# A nanobody against the strands and loops of an Smr domain

The binder covers a patch of β-strands and neighbouring loops on an Smr domain-containing protein from a Poribacteria bacterium. The strands present hydrophobic and aromatic side chains alongside an aspartate. One loop carries a tryptophan, and the C-terminal tail is acidic.

Target sequence: MKVLDLHGVRHKEVSGLVENLIHSSKEPIFKIIVGNSNRMLELVSEVLVKHSFKYDYENWSNMGAIVAYKDIE

Starting nanobody (VHH) sequence: DVQLVESGGGLVQAGGSLRLSCAASGFTGSIAYSYWGRQAPGKGREWVSGISASSGYIAYASSVKGRFTISRDNAKNTLYLQMNNLKPEDTALYYCVKLVRIYNPGTGVYSLIEYWGQGTQVTVSS

Co-folded model of the target and the binder:
């Protein structure tokens, strides 16, 4: 599973990095480390939803990372 | 307790076929995504094929597309991988993974819990 670590990434760069991950990944599932930032999660989720990805938090209590997976209704 | 048990591996000659099964038990949430991975001796793990909860999205690694077919039987709680036209480079330990979506009342949000099988060996002789 590919991992994108956004820790220390400027908010203006986030959308491009998530787009690159989606387009370069051969597998439709990956982990994104967003940290304890509601704004970072918001930026990431906007790109994920655009590309038909769903996400939930990784593991039982880790609020700093999400797992994104593709599902087309 | 959730358990994933793979079966159907074995020794097969190149050009042959095998069907892998991943039987699941003890589920307490909804499956968000399921996939098969493999690990060849001395190599890293490789994602092979995945299927979404709705079966609306099915994907294959380029190395297996056209030869492998993923499917699911919800009545038996079983994930399958039909492997045709097998090649020596398909030799690996094959494992299934399920992402189960579970509400965590302590955090107030849904979490994805990964469950892993122990794997089943596939060996393709030339």
């Amino acid at each position: 599973m590919k991992v994108l670590d956004l820790h220390g990434v400027r908010h203006k760069e986030v959308s491009g990095l998530v787009e690159n991950l989606i387009h370069s990944s051969k597998e439709p599932i990956f982990k994104i480390i967003v940290g304890n930032s509601n704004r970072m999660l918001e930026l990431v989720s906007e790109v994920l939803v655009k590309h038909s990805f769903k996400y939930d938090y990784e593991n039982w209590s880790n609020m700093g990372a999400i797992v994104a997976y593709k599902d087309i209704e | 307790d959730v358990q994933l048990v793979e079966s159907g591996g074995g020794l097969v000659q190149a050009g042959g076929s095998l069907r892998l099964s991943c039987a699941a038990s003890g589920f307490t949430g909804s499956i968000a995504y399921s996939y098969w991975g493999r690990q060849a001796p001395g190599k890293g793990r490789e994602w092979v094929s995945g299927i979404s909860a709705s079966s609306g999205y099915i994907a294959y690694a380029s190395s297996v597309k056209g030869r492998f077919t993923i499917s699911r039987d919800n009545a038996k709680n079983t994930l399958y991988l039909q492997m045709n036209n097998l090649k020596p480079e398909d030799t690996a330990l094959y494992y299934c993974v399920k992402l189960v979506r579970i509400y965590n009342p302590g955090t107030g949000v849904y979490s994805l819990i990964e469950y892993w099988g122990q794997g089943t060996q596939v060996t393709v002789s030339s």

Residues are numbered sequentially along each chain, without an antibody numbering scheme. All structures and binding outcomes here come from computation, and none is measured.

At the start, the binder's CDR1 rests on target I29 and Y69, while its framework residue W47 meets target E27 and P28. CDR2 lies against target P28 and the stretch from K70 to I72. CDR3 follows the target from D56 to M63, pairing with its backbone and surrounding W60. Each trial is compared with the parent, meaning the best design up to that point.

## Trial 1: A53G

The CDR2 mutation A53G is predicted to improve binding and is carried forward. The alanine only grazes target D71, and glycine makes no lasting contact. Nearby, binder S55 gains hydrogen bonds to D71 and the target's I72 backbone, while binder S54 loses its bond to D71 and binder Y57 leaves target P28. Glycine's backbone freedom may let the loop settle better against the tail.

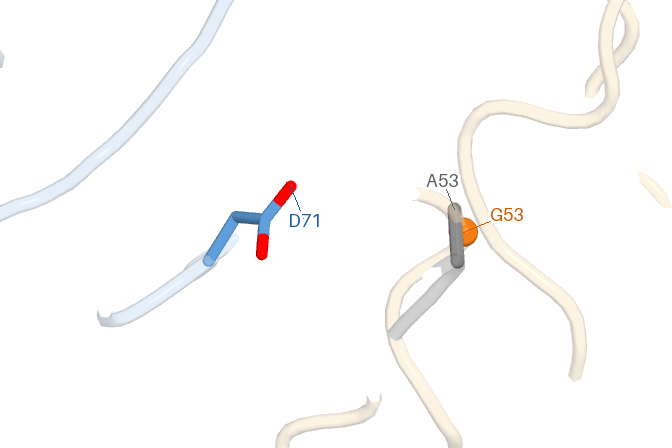
A53G beside target D71, with the old side chain in gray, the new residue in orange and the target in blue. Throughout, dashed lines are the polar contacts of just the one model drawn; only those that persist from model to model count as bonds in the text.

## Trial 2: S54H and I113R

With S54H in CDR2 and I113R in CDR3, predicted affinity is about unchanged, and the parent stays. Position 54 trades a hydrogen bond to target E73 for one from its backbone to target D71. Arginine gives up the isoleucine's packing on target N59 and W60. Neither original side chain appears essential, although opposing effects could cancel.

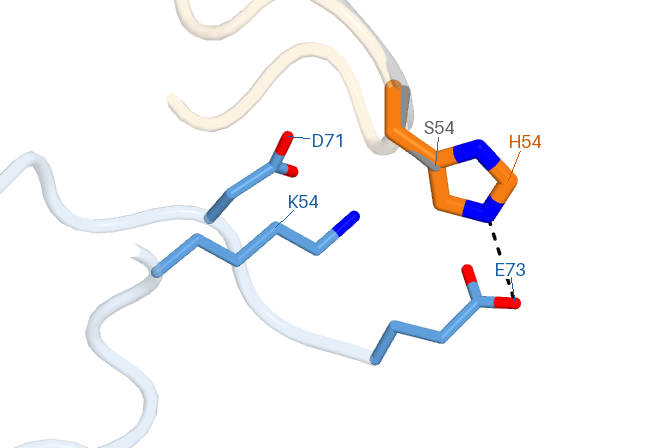
S54H with target K54, D71 and E73.

## Trial 3: Y57W and S111N

Combining Y57W in CDR2 with S111N in CDR3 underperforms in silico, so neither is kept. Tryptophan retains target K70 and I72 and also reaches P28. Asparagine preserves the hydrogen bond to the target's N59 backbone and adds packing against N59 and W60, while binder V109 loses target M63. These mostly added contacts do not explain the decline.

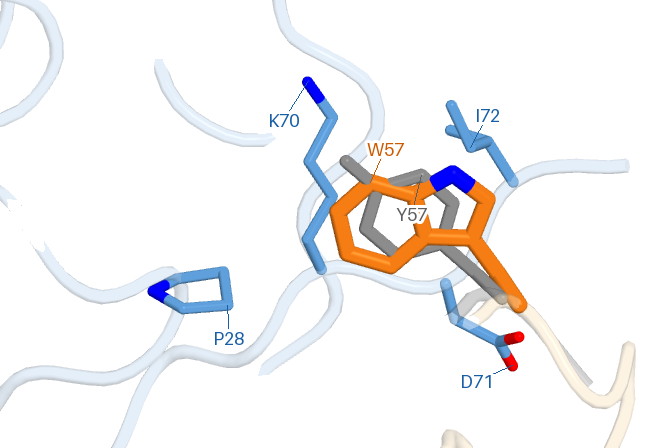
Binder Y57W among target P28, K70, D71 and I72.

## Trial 4: G106S and V109P

The CDR3 pair G106S and V109P is predicted to bind worse and is dropped. Position 106 has no stable contact either way. Proline loses the valine's hold on target Y57 and M63, and binder I102 and N104 stop packing against target W60. Proline's restricted backbone may reshape the loop, though replacing the glycine could also contribute.

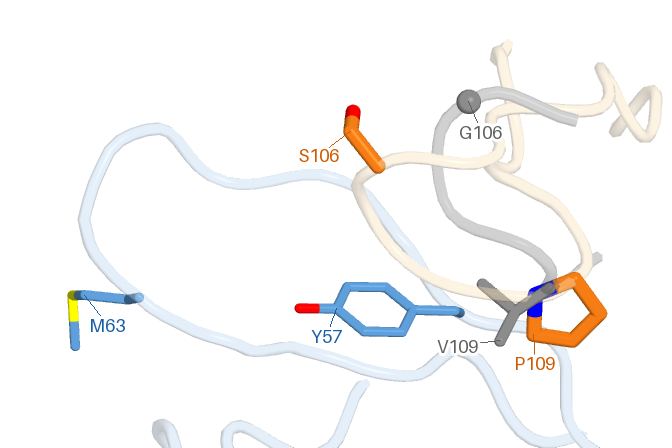
V109P and G106S, shown with target Y57 and M63.

## Trial 5: A32I and Y33M

When CDR1 takes A32I and Y33M, predicted affinity decreases sharply, and the parent stands. In the parent, both positions touch target Y69, and binder Y33 also covers target I29. The variant cannot be placed reliably, so its contacts are unknown. Crowding at 32 and loss of the aromatic ring at 33 are both plausible causes.

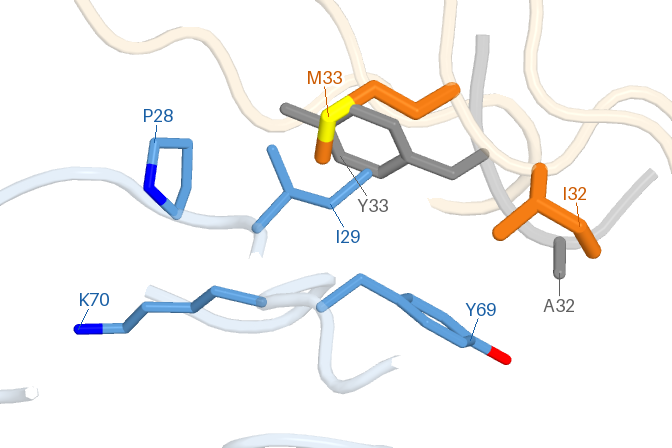
Y33M and A32I with target P28, I29, Y69 and K70.

## Trial 6: I102A and V109R

A variant carrying I102A and V109R in CDR3 outperforms the parent in silico and replaces it. Alanine still touches target W60 and adds a hydrogen bond to it through the binder backbone. Arginine keeps target M63 but lets go of target Y57. A smaller residue at 102 may let the main chain approach the tryptophan, while arginine's long aliphatic stem can lie against methionine. Their contributions cannot be separated.

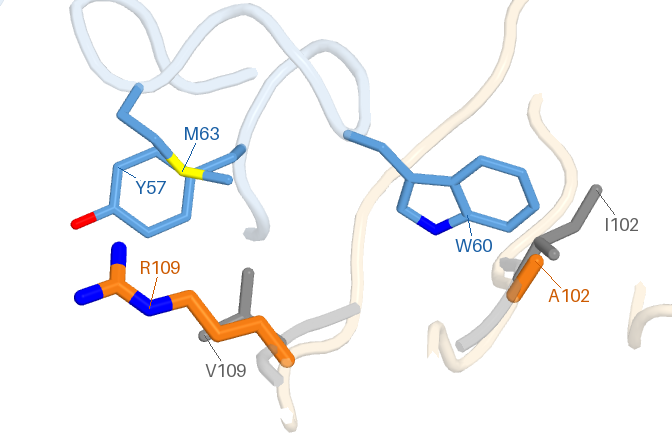
V109R and I102A near target Y57, W60 and M63.

## Trial 7: I58T and S111A

With I58T in CDR2 and S111A in CDR3, predicted affinity increases, and both mutations join the parent. Position 58 has no persistent contact before or after. Alanine at 111 stays against target N59 and W60 but lacks the serine's hydrogen bonding to W60 and its contact with target Y57. Binder A102 also stops packing against W60. The contacts offer no clear reason for the gain.

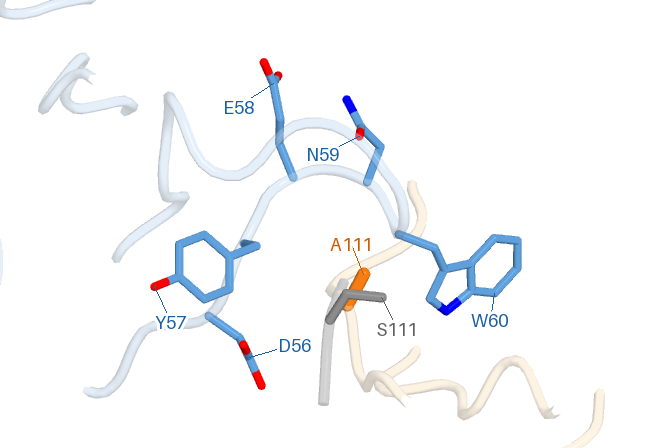
S111A beside the target segment from D56 to W60.

## Trial 8: S54G and A102V

S54G in CDR2 and A102V in CDR3 together perform about level with the parent in silico and are not adopted. Both positions keep their backbone hydrogen bonds, 54 to target D71 and 102 to target W60, and valine adds packing on that tryptophan. Bonds made by the main chain can survive a change of side chain, which may explain the tolerance.

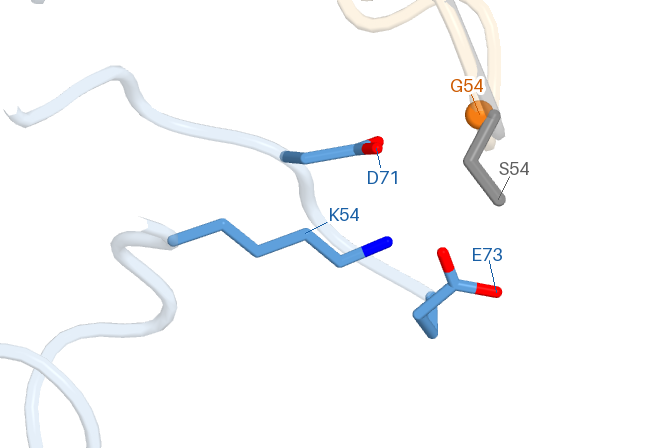
S54G with target K54, D71 and E73.

## Trial 9: A32S and A59M

Introducing A32S in CDR1 and A59M in CDR2 lowers predicted affinity, so the parent remains. Serine still meets target Y69, and methionine extends from target P28 to K70. Binder Y57 loses K70, however, and the backbones of binder S54 and S55 lose their bonds to target D71, although the S54 side chain gains one. The longer methionine may displace CDR2, but it is not tested alone.

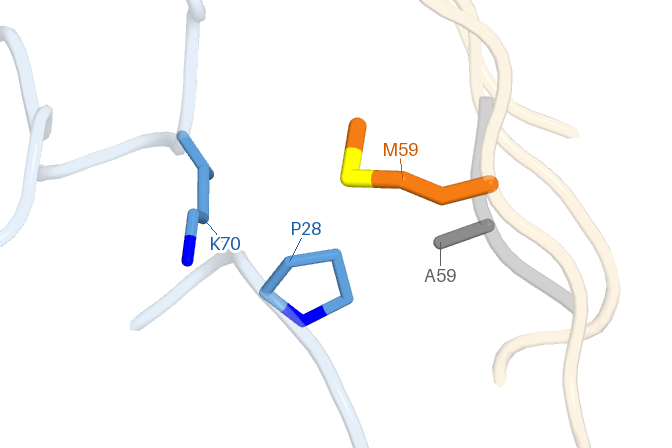
A59M next to target P28 and K70.

## Trial 10: Y35I

The single CDR1 mutation Y35I underperforms in silico and is set aside. Tyrosine and isoleucine both rest against target I29, so the contacts do not account for the difference. The broad ring may fill this space, or support neighbouring binder residues, better than a branched aliphatic chain.

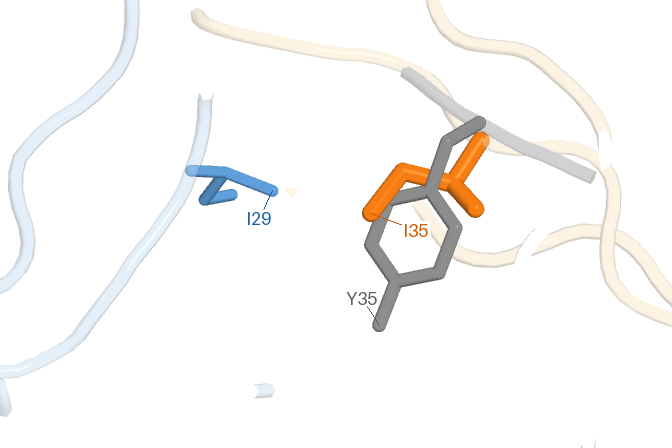
Y35I beside target I29.

## Trial 11: S52Y and S54G

With S52Y and S54G in CDR2, the nanobody is predicted to bind far worse, and the pair is discarded. The parent's S52 sits against target D71 and hydrogen-bonds to it, as does the S54 backbone. No trustworthy pose emerges for the variant. Since S54G is tolerated in trial 8, suspicion falls on tyrosine, which may be too large to fit beside the aspartate.

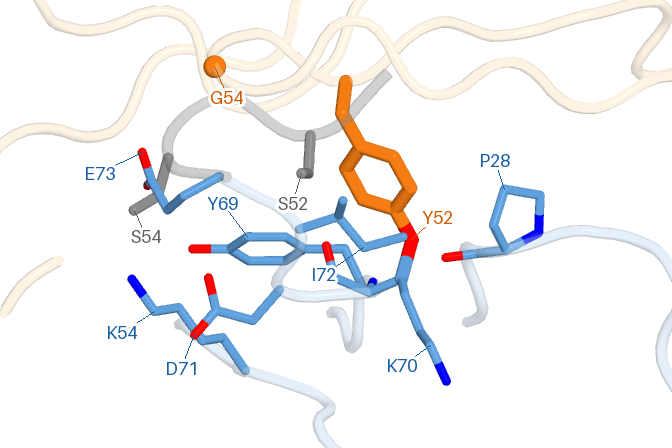
S52Y and S54G with target P28, K54 and Y69 through E73.

## Trial 12: T107S and I113P

The CDR3 mutations T107S and I113P leave predicted affinity essentially where it is, and the parent is retained. Position 107 only brushes target W60 with either side chain, and proline at 113 packs against W60 as isoleucine does. Together with trial 2, this suggests that position 113 accepts quite different residues.

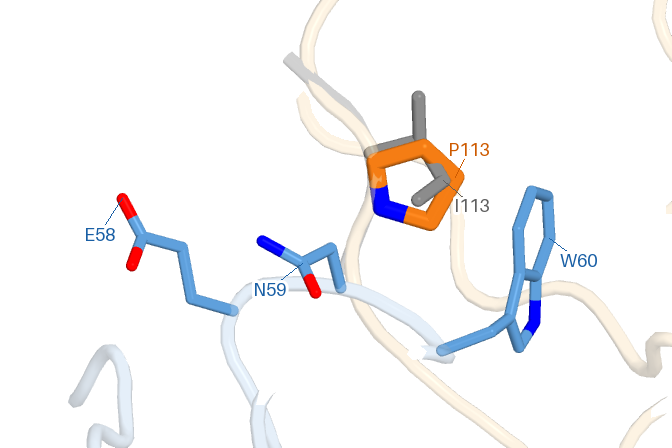
I113P near target E58, N59 and W60.

## Trial 13: R109P

R109P alone, in CDR3, causes a large decrease in predicted affinity and is not kept. Arginine lies against target M63 and hydrogen-bonds through its backbone to target W60. Proline does neither and touches target Y57 instead. Binder Y35 also loses target I29, and binder I113 loses W60. Proline has no amide hydrogen and little backbone freedom, either of which could disturb the loop here and in trial 4.

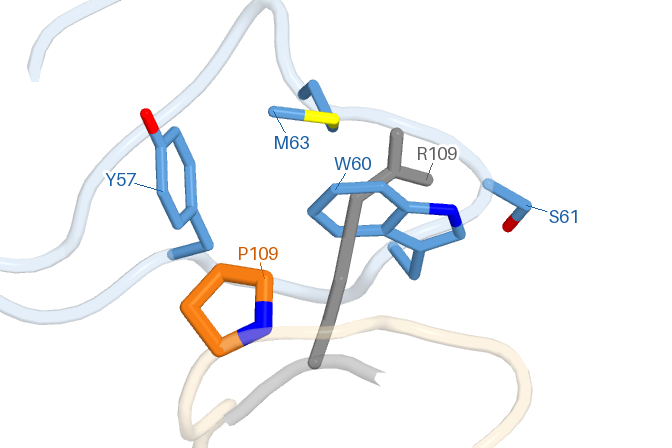
R109P with target Y57, W60, S61 and M63.

## Trial 14: Y57N

The binder's CDR2 mutation Y57N underperforms heavily in silico, leaving the parent in place. Tyrosine lies across target K70 and I72, whereas asparagine touches target E73. Binder S52 and the backbones of S54 and S55 lose hydrogen bonds to target D71, though the S54 side chain gains one. The ring probably holds the tail where the serines can reach it, by covering the nonpolar parts of lysine and isoleucine.

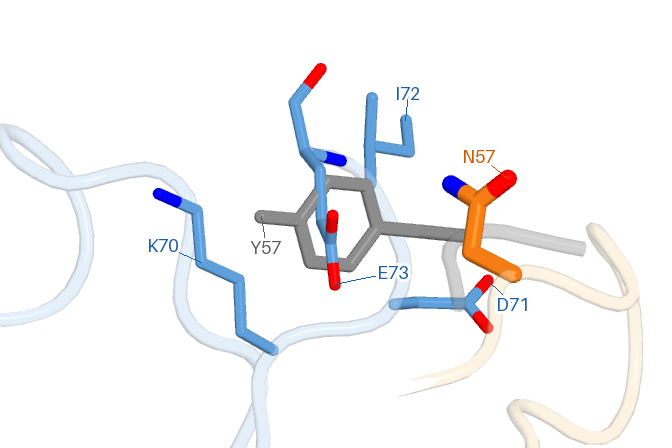
Binder Y57N alongside target K70, D71, I72 and E73.

## Trial 15: R101Y and R109I

After R101Y and R109I in CDR3, predicted binding is much worse, and neither mutation goes forward. The parent's R101 forms a salt bridge with target D56, and its R109 engages target W60 and M63. The variant has no dependable placement. Tyrosine cannot replace the charge pairing, which is a plausible cause, but the β-branched isoleucine may share the blame.

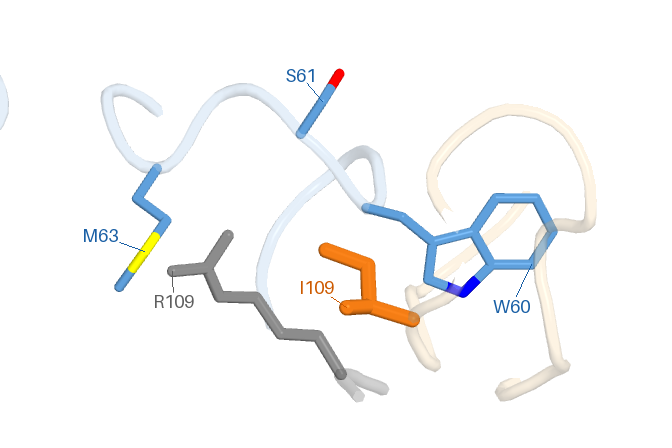
R109I, overlaid on the parent's pose, with target W60, S61 and M63.

## Trial 16: A102Y and L112A

Pairing A102Y with L112A in CDR3 decreases predicted affinity, and the parent is unchanged. Tyrosine packs against target W60, but the backbone bond from 102 disappears. Alanine at 112 keeps target D56 and the backbone pairing with target Y57, yet falls short of target Y55, V67 and Y69. Uncovering that hydrophobic patch probably costs something, although either mutation could be responsible.

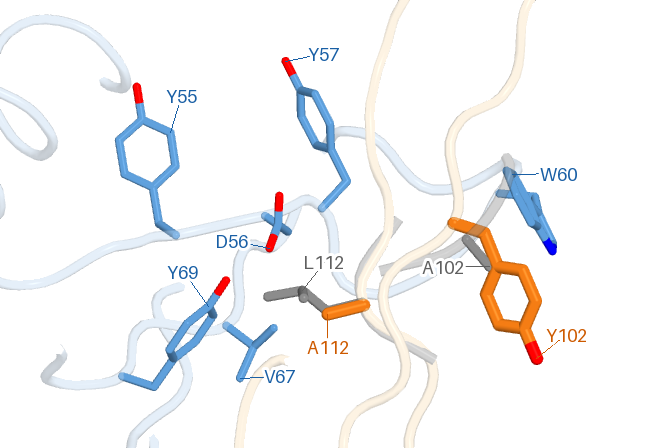
L112A and A102Y with target Y55, D56, Y57, W60, V67 and Y69.

## Trial 17: Y35L and S54L

A design with Y35L in CDR1 and S54L in CDR2 is predicted to bind far worse and is dropped. Leucine at 35 scarcely reaches target I29, which the tyrosine covers, while position 54 keeps its backbone bond to target D71. Trial 10 points toward the missing ring, but so small a contact change does not fully explain so large a loss.

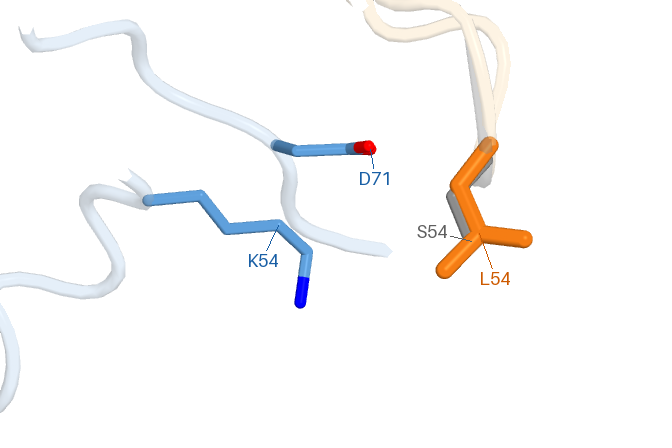
S54L near target K54 and D71.

## Trial 18: A111M

With A111M in CDR3, predicted affinity decreases steeply, so alanine stays. Methionine keeps target N59 but exchanges target W60 for target Y57. Binder A102 loses its backbone bond to W60, while binder L112 gains backbone pairing with N59. A long side chain seems to pry the loop away from the tryptophan, and a preference for small residues here would also fit trials 3 and 7.

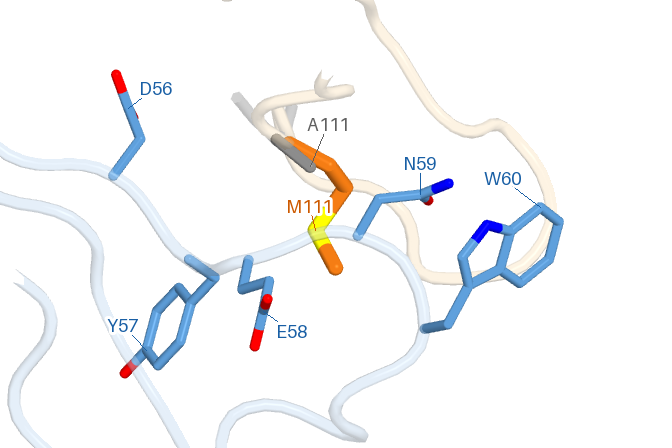
A111M beside target D56 through W60.

## Trial 19: G106R and R109P

Together, G106R and R109P in CDR3 underperform by a wide margin in silico and are not retained. Position 106 still forms no lasting contact. Proline touches target W60 but loses the arginine's backbone bond to it and its packing on target M63. Binder A102 and S54 lose their backbone bonds to the target, and binder Y35 leaves target I29. Given trial 13, proline is probably enough to explain the result.

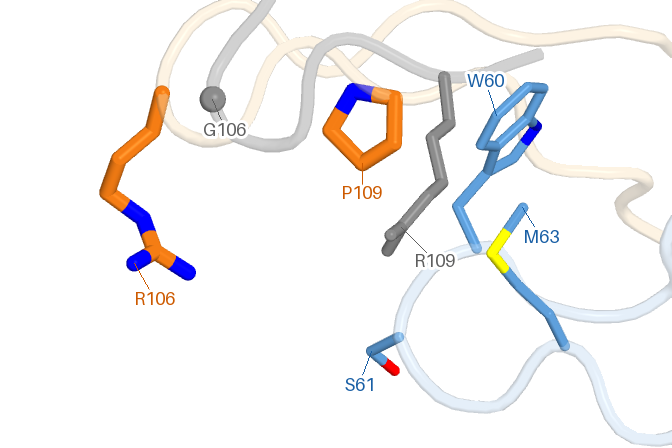
R109P and G106R, shown with target W60, S61 and M63.

## The resulting design

The best design comes from trial 7 and carries A53G, I58T, I102A, V109R and S111A. It is predicted to bind far better than the starting nanobody, with moderate confidence in the modelled interface.

Final sequence: DVQLVESGGGLVQAGGSLRLSCAASGFTGSIAYSYWGRQAPGKGREWVSGISGSSGYTAYASSVKGRFTISRDNAKNTLYLQMNNLKPEDTALYYCVKLVRAYNPGTGRYALIEYWGQGTQVTVSS

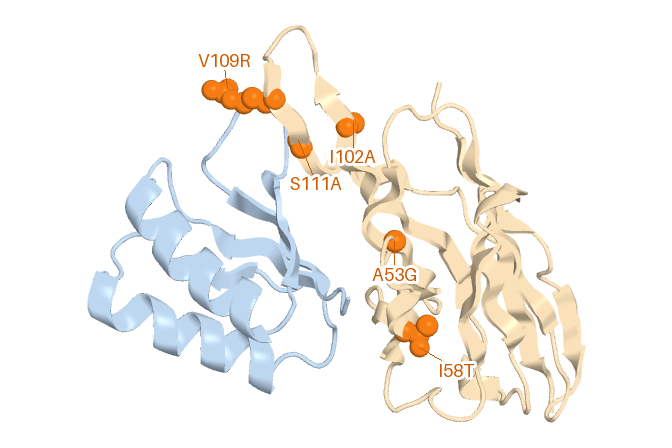
The whole final complex, with the target in pale blue, the binder in pale orange and side chains that differ from the start as orange spheres.

## What this target wants from a binder

Over the strands, the predictions favor hydrophobic cover. Binder A32, Y33, Y35 and L99 sit on the patch formed by target I29 and Y69, and binder L112 reaches target Y55, V67 and Y69 while pairing with the target backbone. Binder R101 supplies a positive charge opposite target D56. Among these, only Y35 is tested alone, and both designs with an aliphatic residue there fare worse.

At the tail, the predictions favor small residues around target D71, namely binder S52, G53 and S55, with binder Y57 lying across target K70 and I72. Around target W60, they favor small side chains at binder 102 and 111, apparently leaving room for backbone hydrogen bonds, and arginine at 109 against target M63.

Binder positions 54, 107 and 113 tolerate some variation in paired mutations, without predicted gain. The clearest things to avoid are proline at 109, a long side chain at 111, and a small polar residue in place of binder Y57. Bulk at 52 is probably unfavorable too. Extra contacts alone are a poor guide, since several larger side chains reach more of the target in designs predicted to bind worse.